Designing a minibinder against a hemerythrin-like protein

A phenylalanine, with an arginine about one helical turn away on either side, marks the site on our target, a hemerythrin-like domain-containing protein from Planctomycetia. The binder is a 92-residue miniprotein.

Target sequence: MTVAERDVAKDDDRTQHVRLVFAIHRLEACLGQAAPGRETEWQQEVNRALDLLLAAMKESRECVQRDDGLIEEIKLEKPYLLKRIKNLRAEFDGLFNQAAALQDQMKDASDKDSSETQQIGFADLRQRMSWLLSALRHHQAKEADLVYEAFNVDIGVGD

Starting binder: SLDENIEKLLKAKNKDEVYPALEAVLPELAKIFGLSPSAFKLDGELNEEDMKAAKEAAEKLKKAKNDEEMEEIVIQFLAKVQGSSGFYFFLQ

Modelled complex:
């Protein structure tokens, strides 16, 4: 694998990481806004933010599976990290499935017969989406720790 | 204004000028992108390569035709800055 191929793979991983962070913050901003009196608009804003989040997470999954991605480079050069890589992949897949389920449940909550029942559902979903965002941030921190261990240990240990 | 703060970033000659210009530009861009005004925060020191990337982003921002182009420019900038520091990020 050439230096140029590794550099391109790292750029794609970093760009995808930033897109995911933007999607997280965008959904968080929507969740910080009140829904009472604006239920249809709030639902539309949250659904769009969720669409963007799921798309970013899908792209992140595709980058991880690439032969020339940053994670694949770690597997080739630092095989002692394979268990952590496997655990991170499983965690991410679980979070993706949770995000998809929350989007489905948003549709169900918007279909409620009364404004009171709908607001209870939206409040519950807001809290669960906030938990999802917290878990995603924690996941990204674990990924950053993995990258730091993989490259900084090799660069700085001999000095 | 955003245009004025982008111009300050382009004219900045050292980190003492780059940091205030970025601190002025980033909250305005966050608002445009639908993020909280405090979404962007510099978490560390920018090196020479990062400051060059900031000026390149500012040049592209002056030419951007819409909010989507601006967002892509900022994403690419942040990706470059995080690359020099690993996967650390500016966002809170």
């Amino acid at each position: 694998m050439t230096v140029a191929e590794r550099d391109v793979a790292k750029d794609d991983d970093r760009t995808q990481h930033v897109r995911l962070v933007f999607a997280i913050h965008r959904l968080e901003a929507c969740l910080g806004q009140a829904a009472p009196g604006r239920e249809t608009e709030w639902q539309q804003e949250v659904n769009r933010a969720l669409d963007l989040l799921l798309a970013a997470m899908k792209e992140s999954r595709e980058c991880v599976q690439r032969d020339d991605g940053l994670i694949e480079e770690i597997k080739l050069e630092k095989p002692y990290l394979l268990k952590r890589i496997k655990n991170l992949r499983a965690e991410f897949d679980g979070l993706f499935n949770q995000a998809a389920a929350l989007q489905d449940q948003m549709k169900d909550a918007s279909d409620k017969d009364s404004s009171e029942t709908q607001q209870i559902g939206f409040a519950d979903l807001r809290q669960r989406m906030s938990w999802l965002l917290s878990a995603l941030r924690h996941h990204q921190a674990k990924e950053a720790d993995l990258v730091y261990e993989a490259f900084n240990v090799d660069i700085g240990v001999g000095d | 204004s955003l245009d004025e703060n982008i111009e300050k970033l382009l004219k900045a000659k050292n980190k003492d000028e780059v940091y205030p210009a970025l601190e002025a530009v980033l909250p305005e861009l966050a608002k445009i992108f639908g993020l909280s005004p405090s979404a962007f925060k510099l978490d560390g020191e920018l090196n020479e390569e990062d400051m060059k990337a900031a000026k390149e982003a500012a040049e592209k921002l002056k030419k951007a035709k819409n909010d989507e182009e601006m967002e892509e420019i900022v994403i690419q900038f942040l990706a470059k800055v995080q690359g020099s520091s690993g996967f650390y990020f500016f966002l809170q």

All structures and binding outcomes here are computed predictions, and none comes from an experiment.

At the start, binder residues F33, L35, F40, E71, I75 and L78 gather around that phenylalanine, target F22. Binder E71 and E72 form salt bridges with target R26 and R19, respectively. Each step mutates the binder, building on the best design so far and being compared with it.

Step 1. What happens with L35Y, E71V and I75F?

Result: A large predicted loss. All three original side chains touch target F22, and E71 also pairs with target R26. The variant cannot be placed reliably on the target, perhaps because the new rings crowd the site while valine gives up the salt bridge.

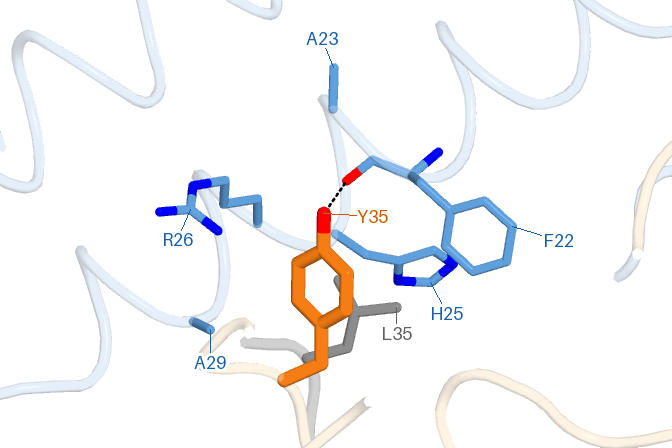
L35Y is shown with the old side chain in gray, the new one in orange, and target F22, A23, H25, R26 and A29 in blue. Throughout, dashed lines are the polar contacts of just the one model drawn; the discussion ignores those that don't recur across predictions.

Step 2. How does the binder fare with F33L and F40L?

Result: Computed binding goes down sharply. Both binder rings rest against target F22, and with leucines no dependable binding position emerges. Leucine is still hydrophobic, so ring size or shape may matter at one or both positions.

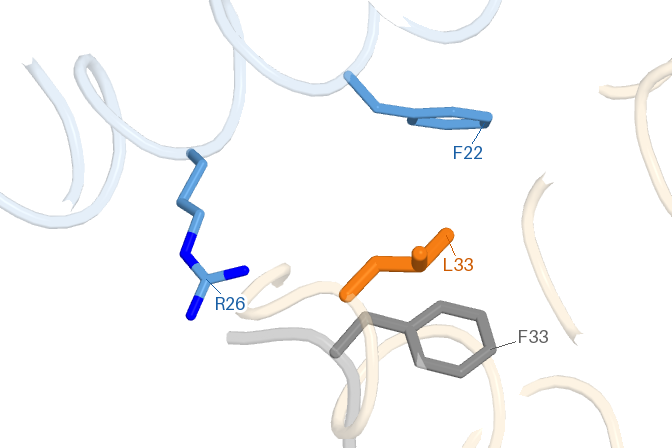
F33L beside target F22 and R26.

Step 3. What do the loop mutations Q82R and F87E do?

Result: They are predicted to strengthen binding, and both are carried forward. Q82 only grazes the target, whereas R82 forms a salt bridge with target D11 and lies against target R14 despite their like charges. E87 gives up the contact F87 has with target H17. The binder also shifts, so that target R14 gains hydrogen bonds to the backbone of binder A79 and V81 and packing from binder Y88. The salt bridge plausibly helps, but neither mutation is tested alone.

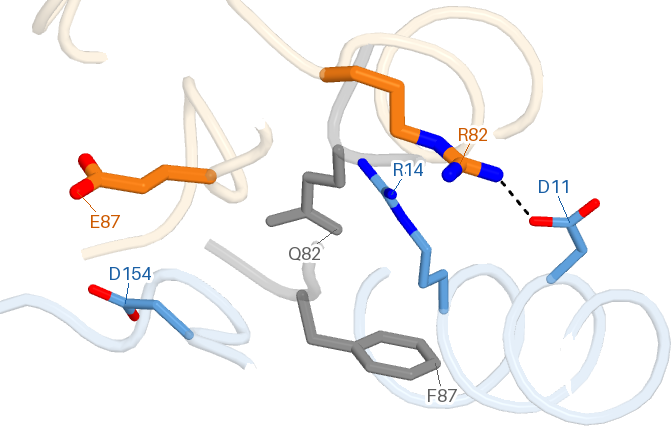
Q82R and F87E near target D11, R14 and D154, with the old binder laid onto the new pose.

Step 4. Where do F33Y, I75M and L91R lead?

Result: To a large predicted loss. Beforehand, F33 and I75 touch target F22, and L91 meets target V18 and V21. The variant has no trustworthy pose to inspect, though an added hydroxyl and a charge may suit this nonpolar patch poorly.

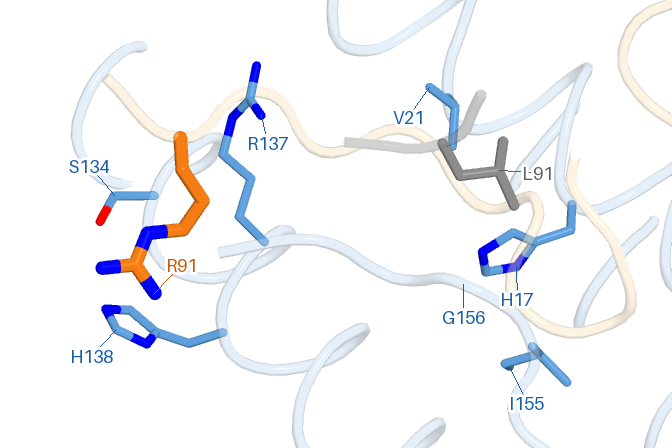
L91R, laid onto the earlier design's pose, among target residues including H17, V21, R137 and H138.

Step 5. What about F33W, L35W and E71K?

Result: These are predicted to weaken binding greatly. Each original residue contacts target F22 and R26, and the variant finds no convincing placement. The tryptophans may be too bulky, and lysine puts a positive charge where glutamate pairs with an arginine.

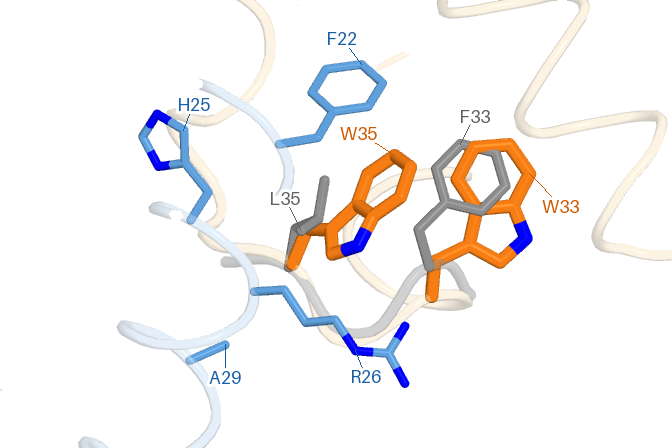
L35W and F33W beside target F22, H25, R26 and A29.

Step 6. How do E71P and V74L, in the binder's fourth helix, affect binding?

Result: Computed binding drops steeply. P71 still touches target F22 but loses the salt bridge to R26, and L74 lacks even valine's faint contact with F22. Elsewhere, binder L35 comes away from target F22 and R26, and binder A39 from target H25. Proline lacks a backbone NH and may also distort the helix.

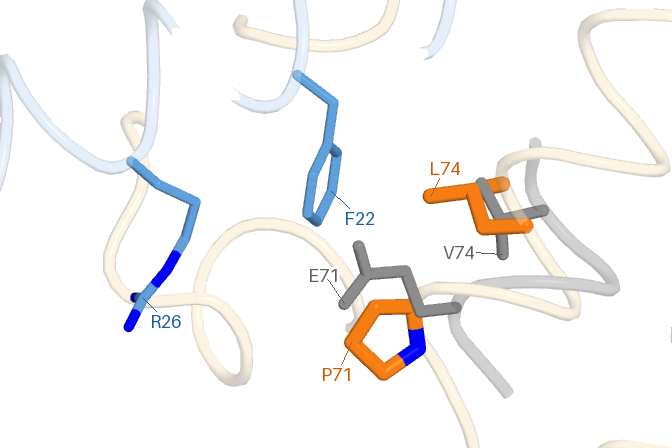
E71P and V74L with target F22 and R26.

Step 7. What follows from S38G, A53I and F90L?

Result: Predicted binding is essentially unchanged, and the mutations are not kept. Position 53 sits in the third helix and the others in loops. None holds a lasting contact with the target before or after, which fits the outcome.

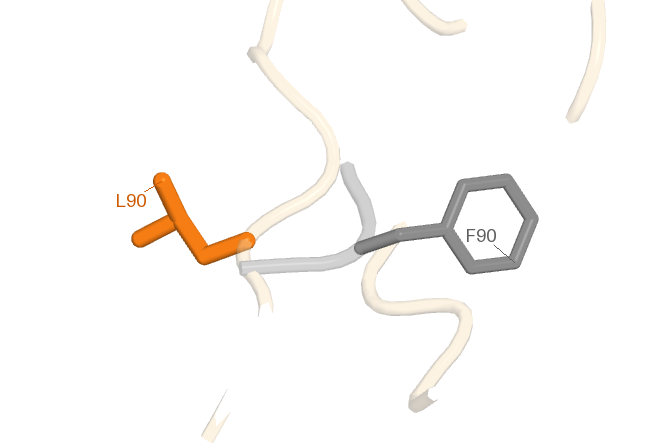
F90L, with the old binder laid onto the new pose and no target residue close enough to draw.

Step 8. What is the effect of E72R with A79F?

Result: The predicted loss is large. In the fourth helix, E72 pairs with target R19 and the small A79 nestles against target R14 and T15. No reliable complex emerges for the variant. Charge repulsion at 72 and crowding at 79 are both reasonable suspects.

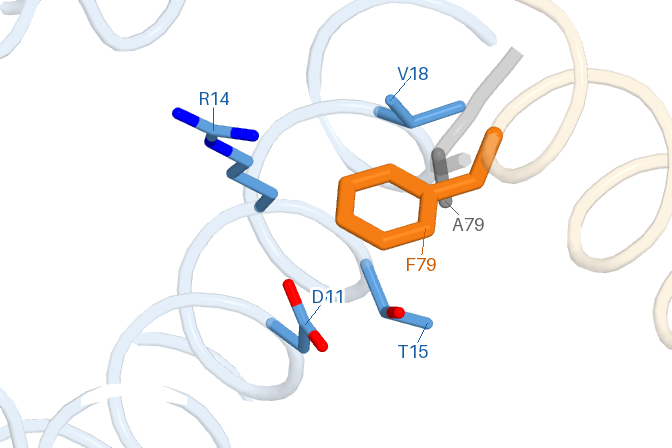
A79F near target D11, R14, T15 and V18.

Step 9. And E72Q with A79G, at the same positions?

Result: Computed binding goes down. Neutral Q72 loses the salt bridge to target R19. G79 keeps its backbone hydrogen bond to target R14 but, lacking alanine's methyl group, no longer presses against R14 and T15. Either loss could contribute, as could glycine's tendency to loosen a helix.

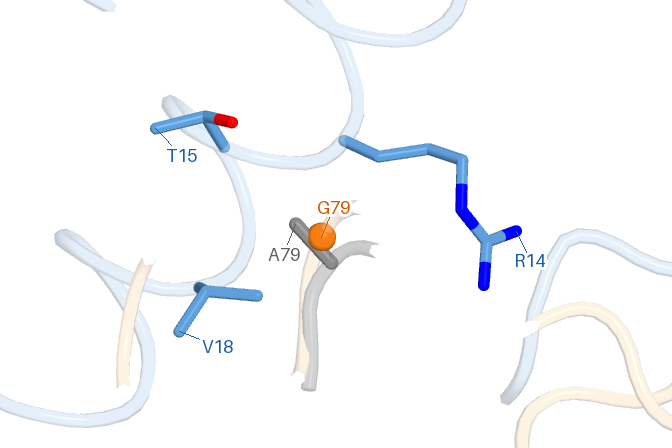
A79G beside target R14, T15 and V18.

Step 10. How does the design respond to L35G and L78H?

Result: The pair is predicted to weaken binding. L35 fits against target F22, H25 and R26, while G35 merely brushes the surface. H78 keeps leucine's contact with target V18 but not with F22. Binder F33 also leaves F22, and a new contact there from binder V74 apparently does not compensate.

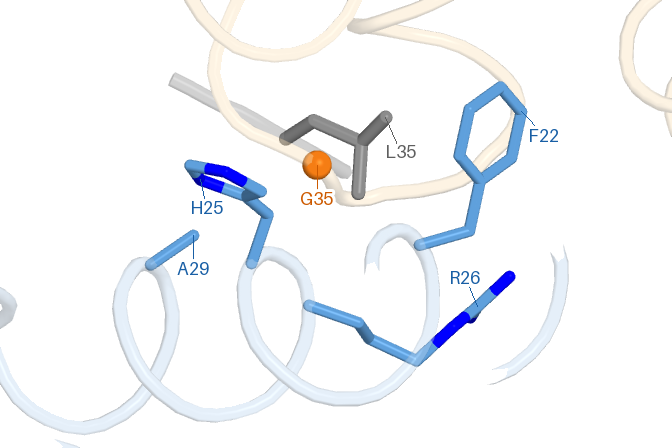
L35G facing target F22, H25, R26 and A29.

Step 11. What comes of L35Q and E87D?

Result: A large predicted loss. Q35 hydrogen-bonds to the backbone of target F22 and still touches H25, but gives up leucine's packing against F22 and R26. Binder F33 loses its hold on both of those residues too. Position 87 makes no stable contact either way, so the polar side chain at 35 is the likelier cause.

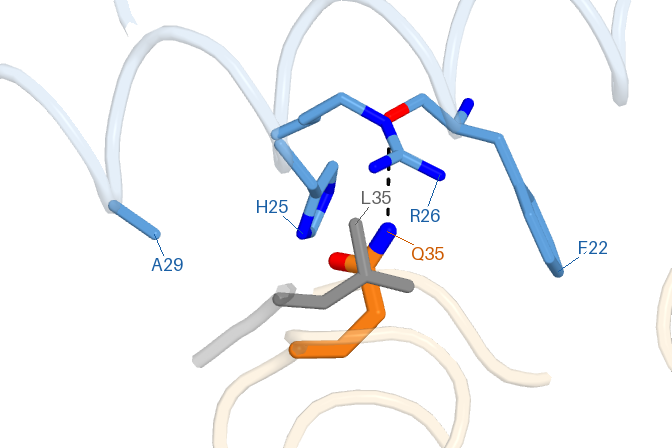
L35Q beside target F22, H25, R26 and A29.

Step 12. Which way does binding move with F33L and L35I?

Result: Computed binding goes down. L33 retains the backbone hydrogen bond to target R26 but no longer reaches F22. I35 stays against target F22 and H25 but loses R26. Although binder V74 gains contact with F22, this patch seems to need particular shapes as well as hydrophobicity.

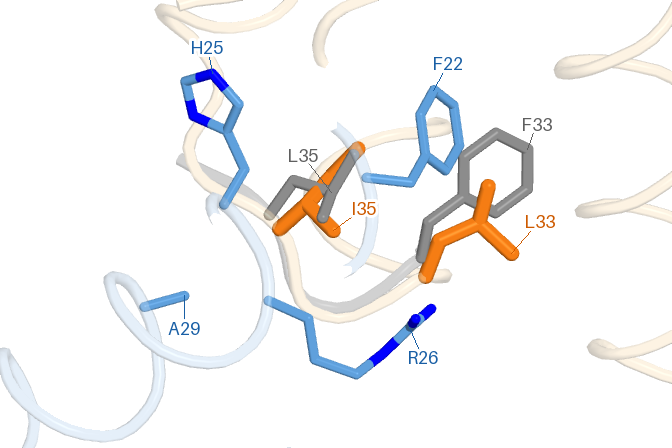
L35I and F33L with target F22, H25, R26 and A29.

Step 13. What happens with A30T, Q76H and F90L?

Result: A predicted gain, and all three are carried forward. Positions 30, in the second helix, and 90 have no lasting target contact, while H76 only skims target T15 and R19, as Q76 does. Elsewhere, binder S36 gains hydrogen bonds to target H25 and E28 and packing against E28. That may account for the gain, but the contacts do not explain how the mutations bring it about.

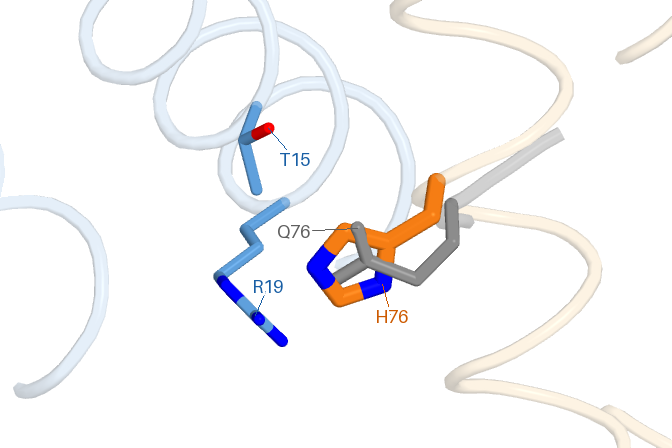
Q76H near target T15 and R19.

Step 14. How do A24I, L78F and L91N fare?

Result: Computed binding stays about level, so the best design so far stands. Position 24 remains out of contact, and F78 meets target V18 and F22 just as leucine does. N91 trades packing against target V18, V21 and F22 for a backbone hydrogen bond to H25, while binder S36 now touches H25 without hydrogen-bonding to its side chain. The mutations may each be tolerated or may offset one another.

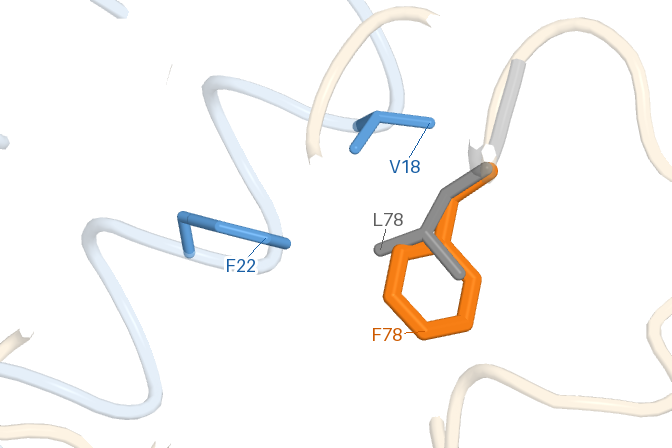
L78F beside target V18 and F22.

Step 15. What do F33Y and V81Q do?

Result: They are predicted to weaken binding severely, leaving no credible pose. F33 lies against target F22, and the backbone of V81 hydrogen-bonds to target R14. Glutamine could in principle keep that bond, which casts suspicion on tyrosine's hydroxyl, also present in step 4, but neither step isolates it.

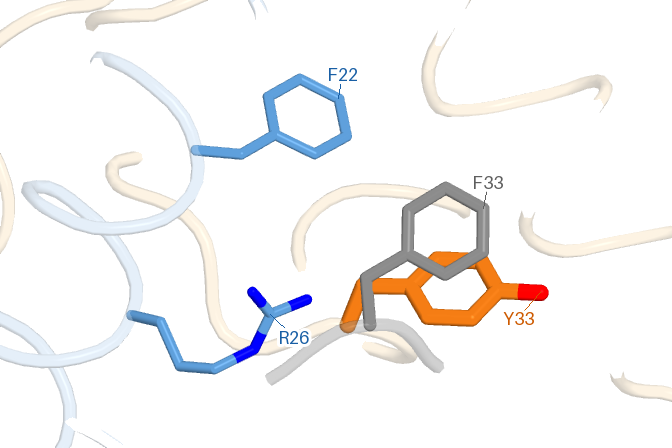
F33Y, laid onto the earlier design's pose, with target F22 and R26.

Step 16. What about F33L, S36A and L91S?

Result: The set brings a predicted loss. L33 again loses target F22, while binder V74 gains contact with it. A36 keeps its backbone bond to target H25 and its packing against E28, but loses serine's side-chain hydrogen bonds to both. S91 swaps nonpolar packing for a backbone bond to H25, as N91 does in step 14 with no net predicted cost, which points more toward positions 33 and 36.

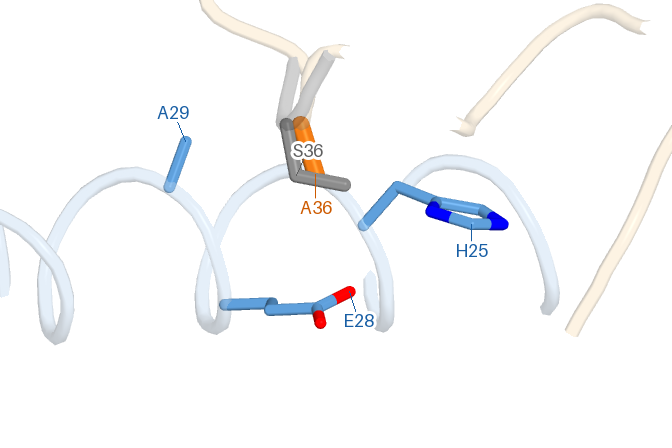
S36A near target H25, E28 and A29.

Step 17. Where do A39S and I75W take the design?

Result: Computed binding falls a long way. Loop residue A39 touches target H25, and I75 sits among target V18, R19 and F22. The variant's placement is too uncertain to read, but tryptophan is plausibly too big for the space isoleucine fills.

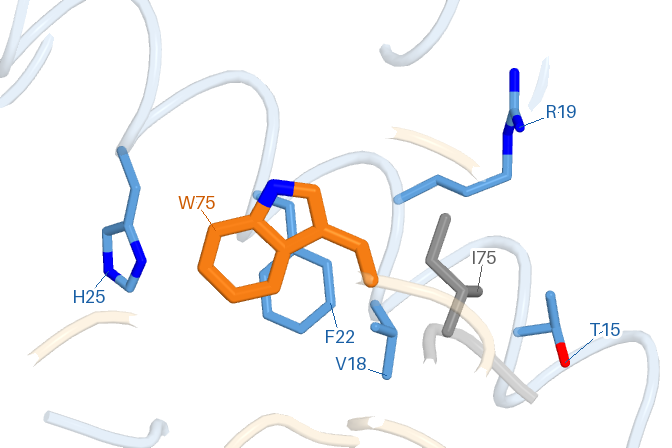
I75W among target T15, V18, R19, F22 and H25.

Step 18. What is the effect of L35F and A79E?

Result: They are predicted to weaken binding. F35 keeps target F22 and H25 but loses R26. E79 leaves target R14, lying against T15 and V18 and forming a salt bridge with R19. The binder shifts, pairing its E68 with target R48 and bringing its V74 onto F22, while its F33 and S36 lose their hydrogen bonds to target R26 and H25, respectively. The new salt bridges seem not to repay the disturbed fit.

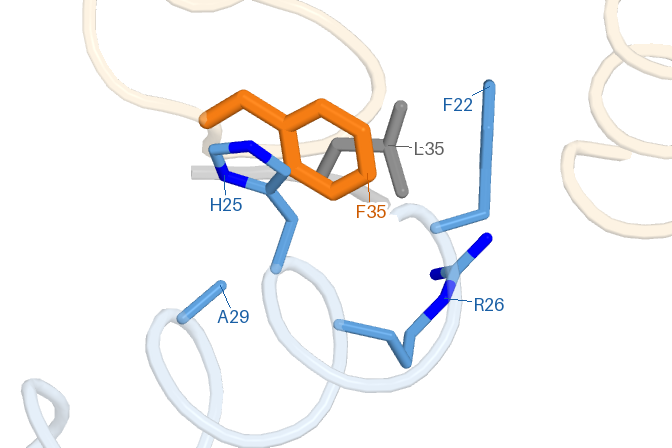
L35F beside target F22, H25, R26 and A29.

The best design overall comes from step 13. It carries A30T, Q76H, Q82R, F87E and F90L, has a confidently modelled interface, and shows a large predicted gain over the start.

Final binder: SLDENIEKLLKAKNKDEVYPALEAVLPELTKIFGLSPSAFKLDGELNEEDMKAAKEAAEKLKKAKNDEEMEEIVIHFLAKVRGSSGEYFLLQ

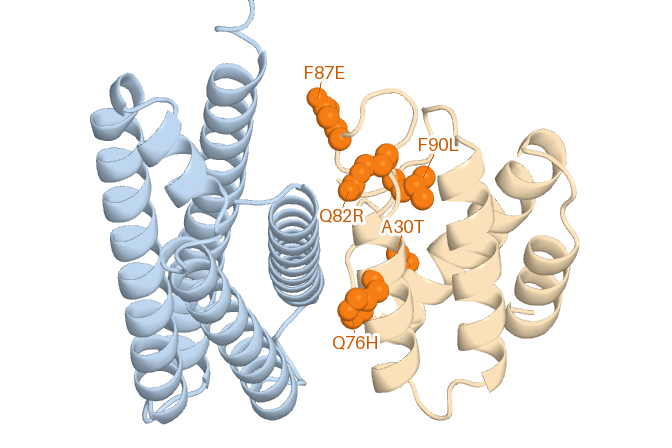
The whole final complex, with the target in pale blue, the binder in pale orange and side chains that differ from the start as orange spheres.

What does this target want from a binder? The predictions favor a closely fitted nonpolar cluster around target F22 and V18, made of binder F33, L35, F40, I75 and L78. They prefer phenylalanine at 33 and 40, leucine at 35 and isoleucine at 75, although every replacement comes alongside other mutations. Positions 78 and 91 look more forgiving, accepting phenylalanine and asparagine together.

Around that cluster, the predictions favor matched polar partners: glutamates at binder 71 and 72 for target R26 and R19, serine at 36 for target H25 and E28, and arginine at 82 for target D11. A small alanine suits binder 79, where its backbone and that of V81 hold target R14. They disfavor bulkier side chains at 33, 35, 75 and 79, glycine or a polar residue at 35, proline at 71, and removing or reversing the negative charges that face the target's arginines.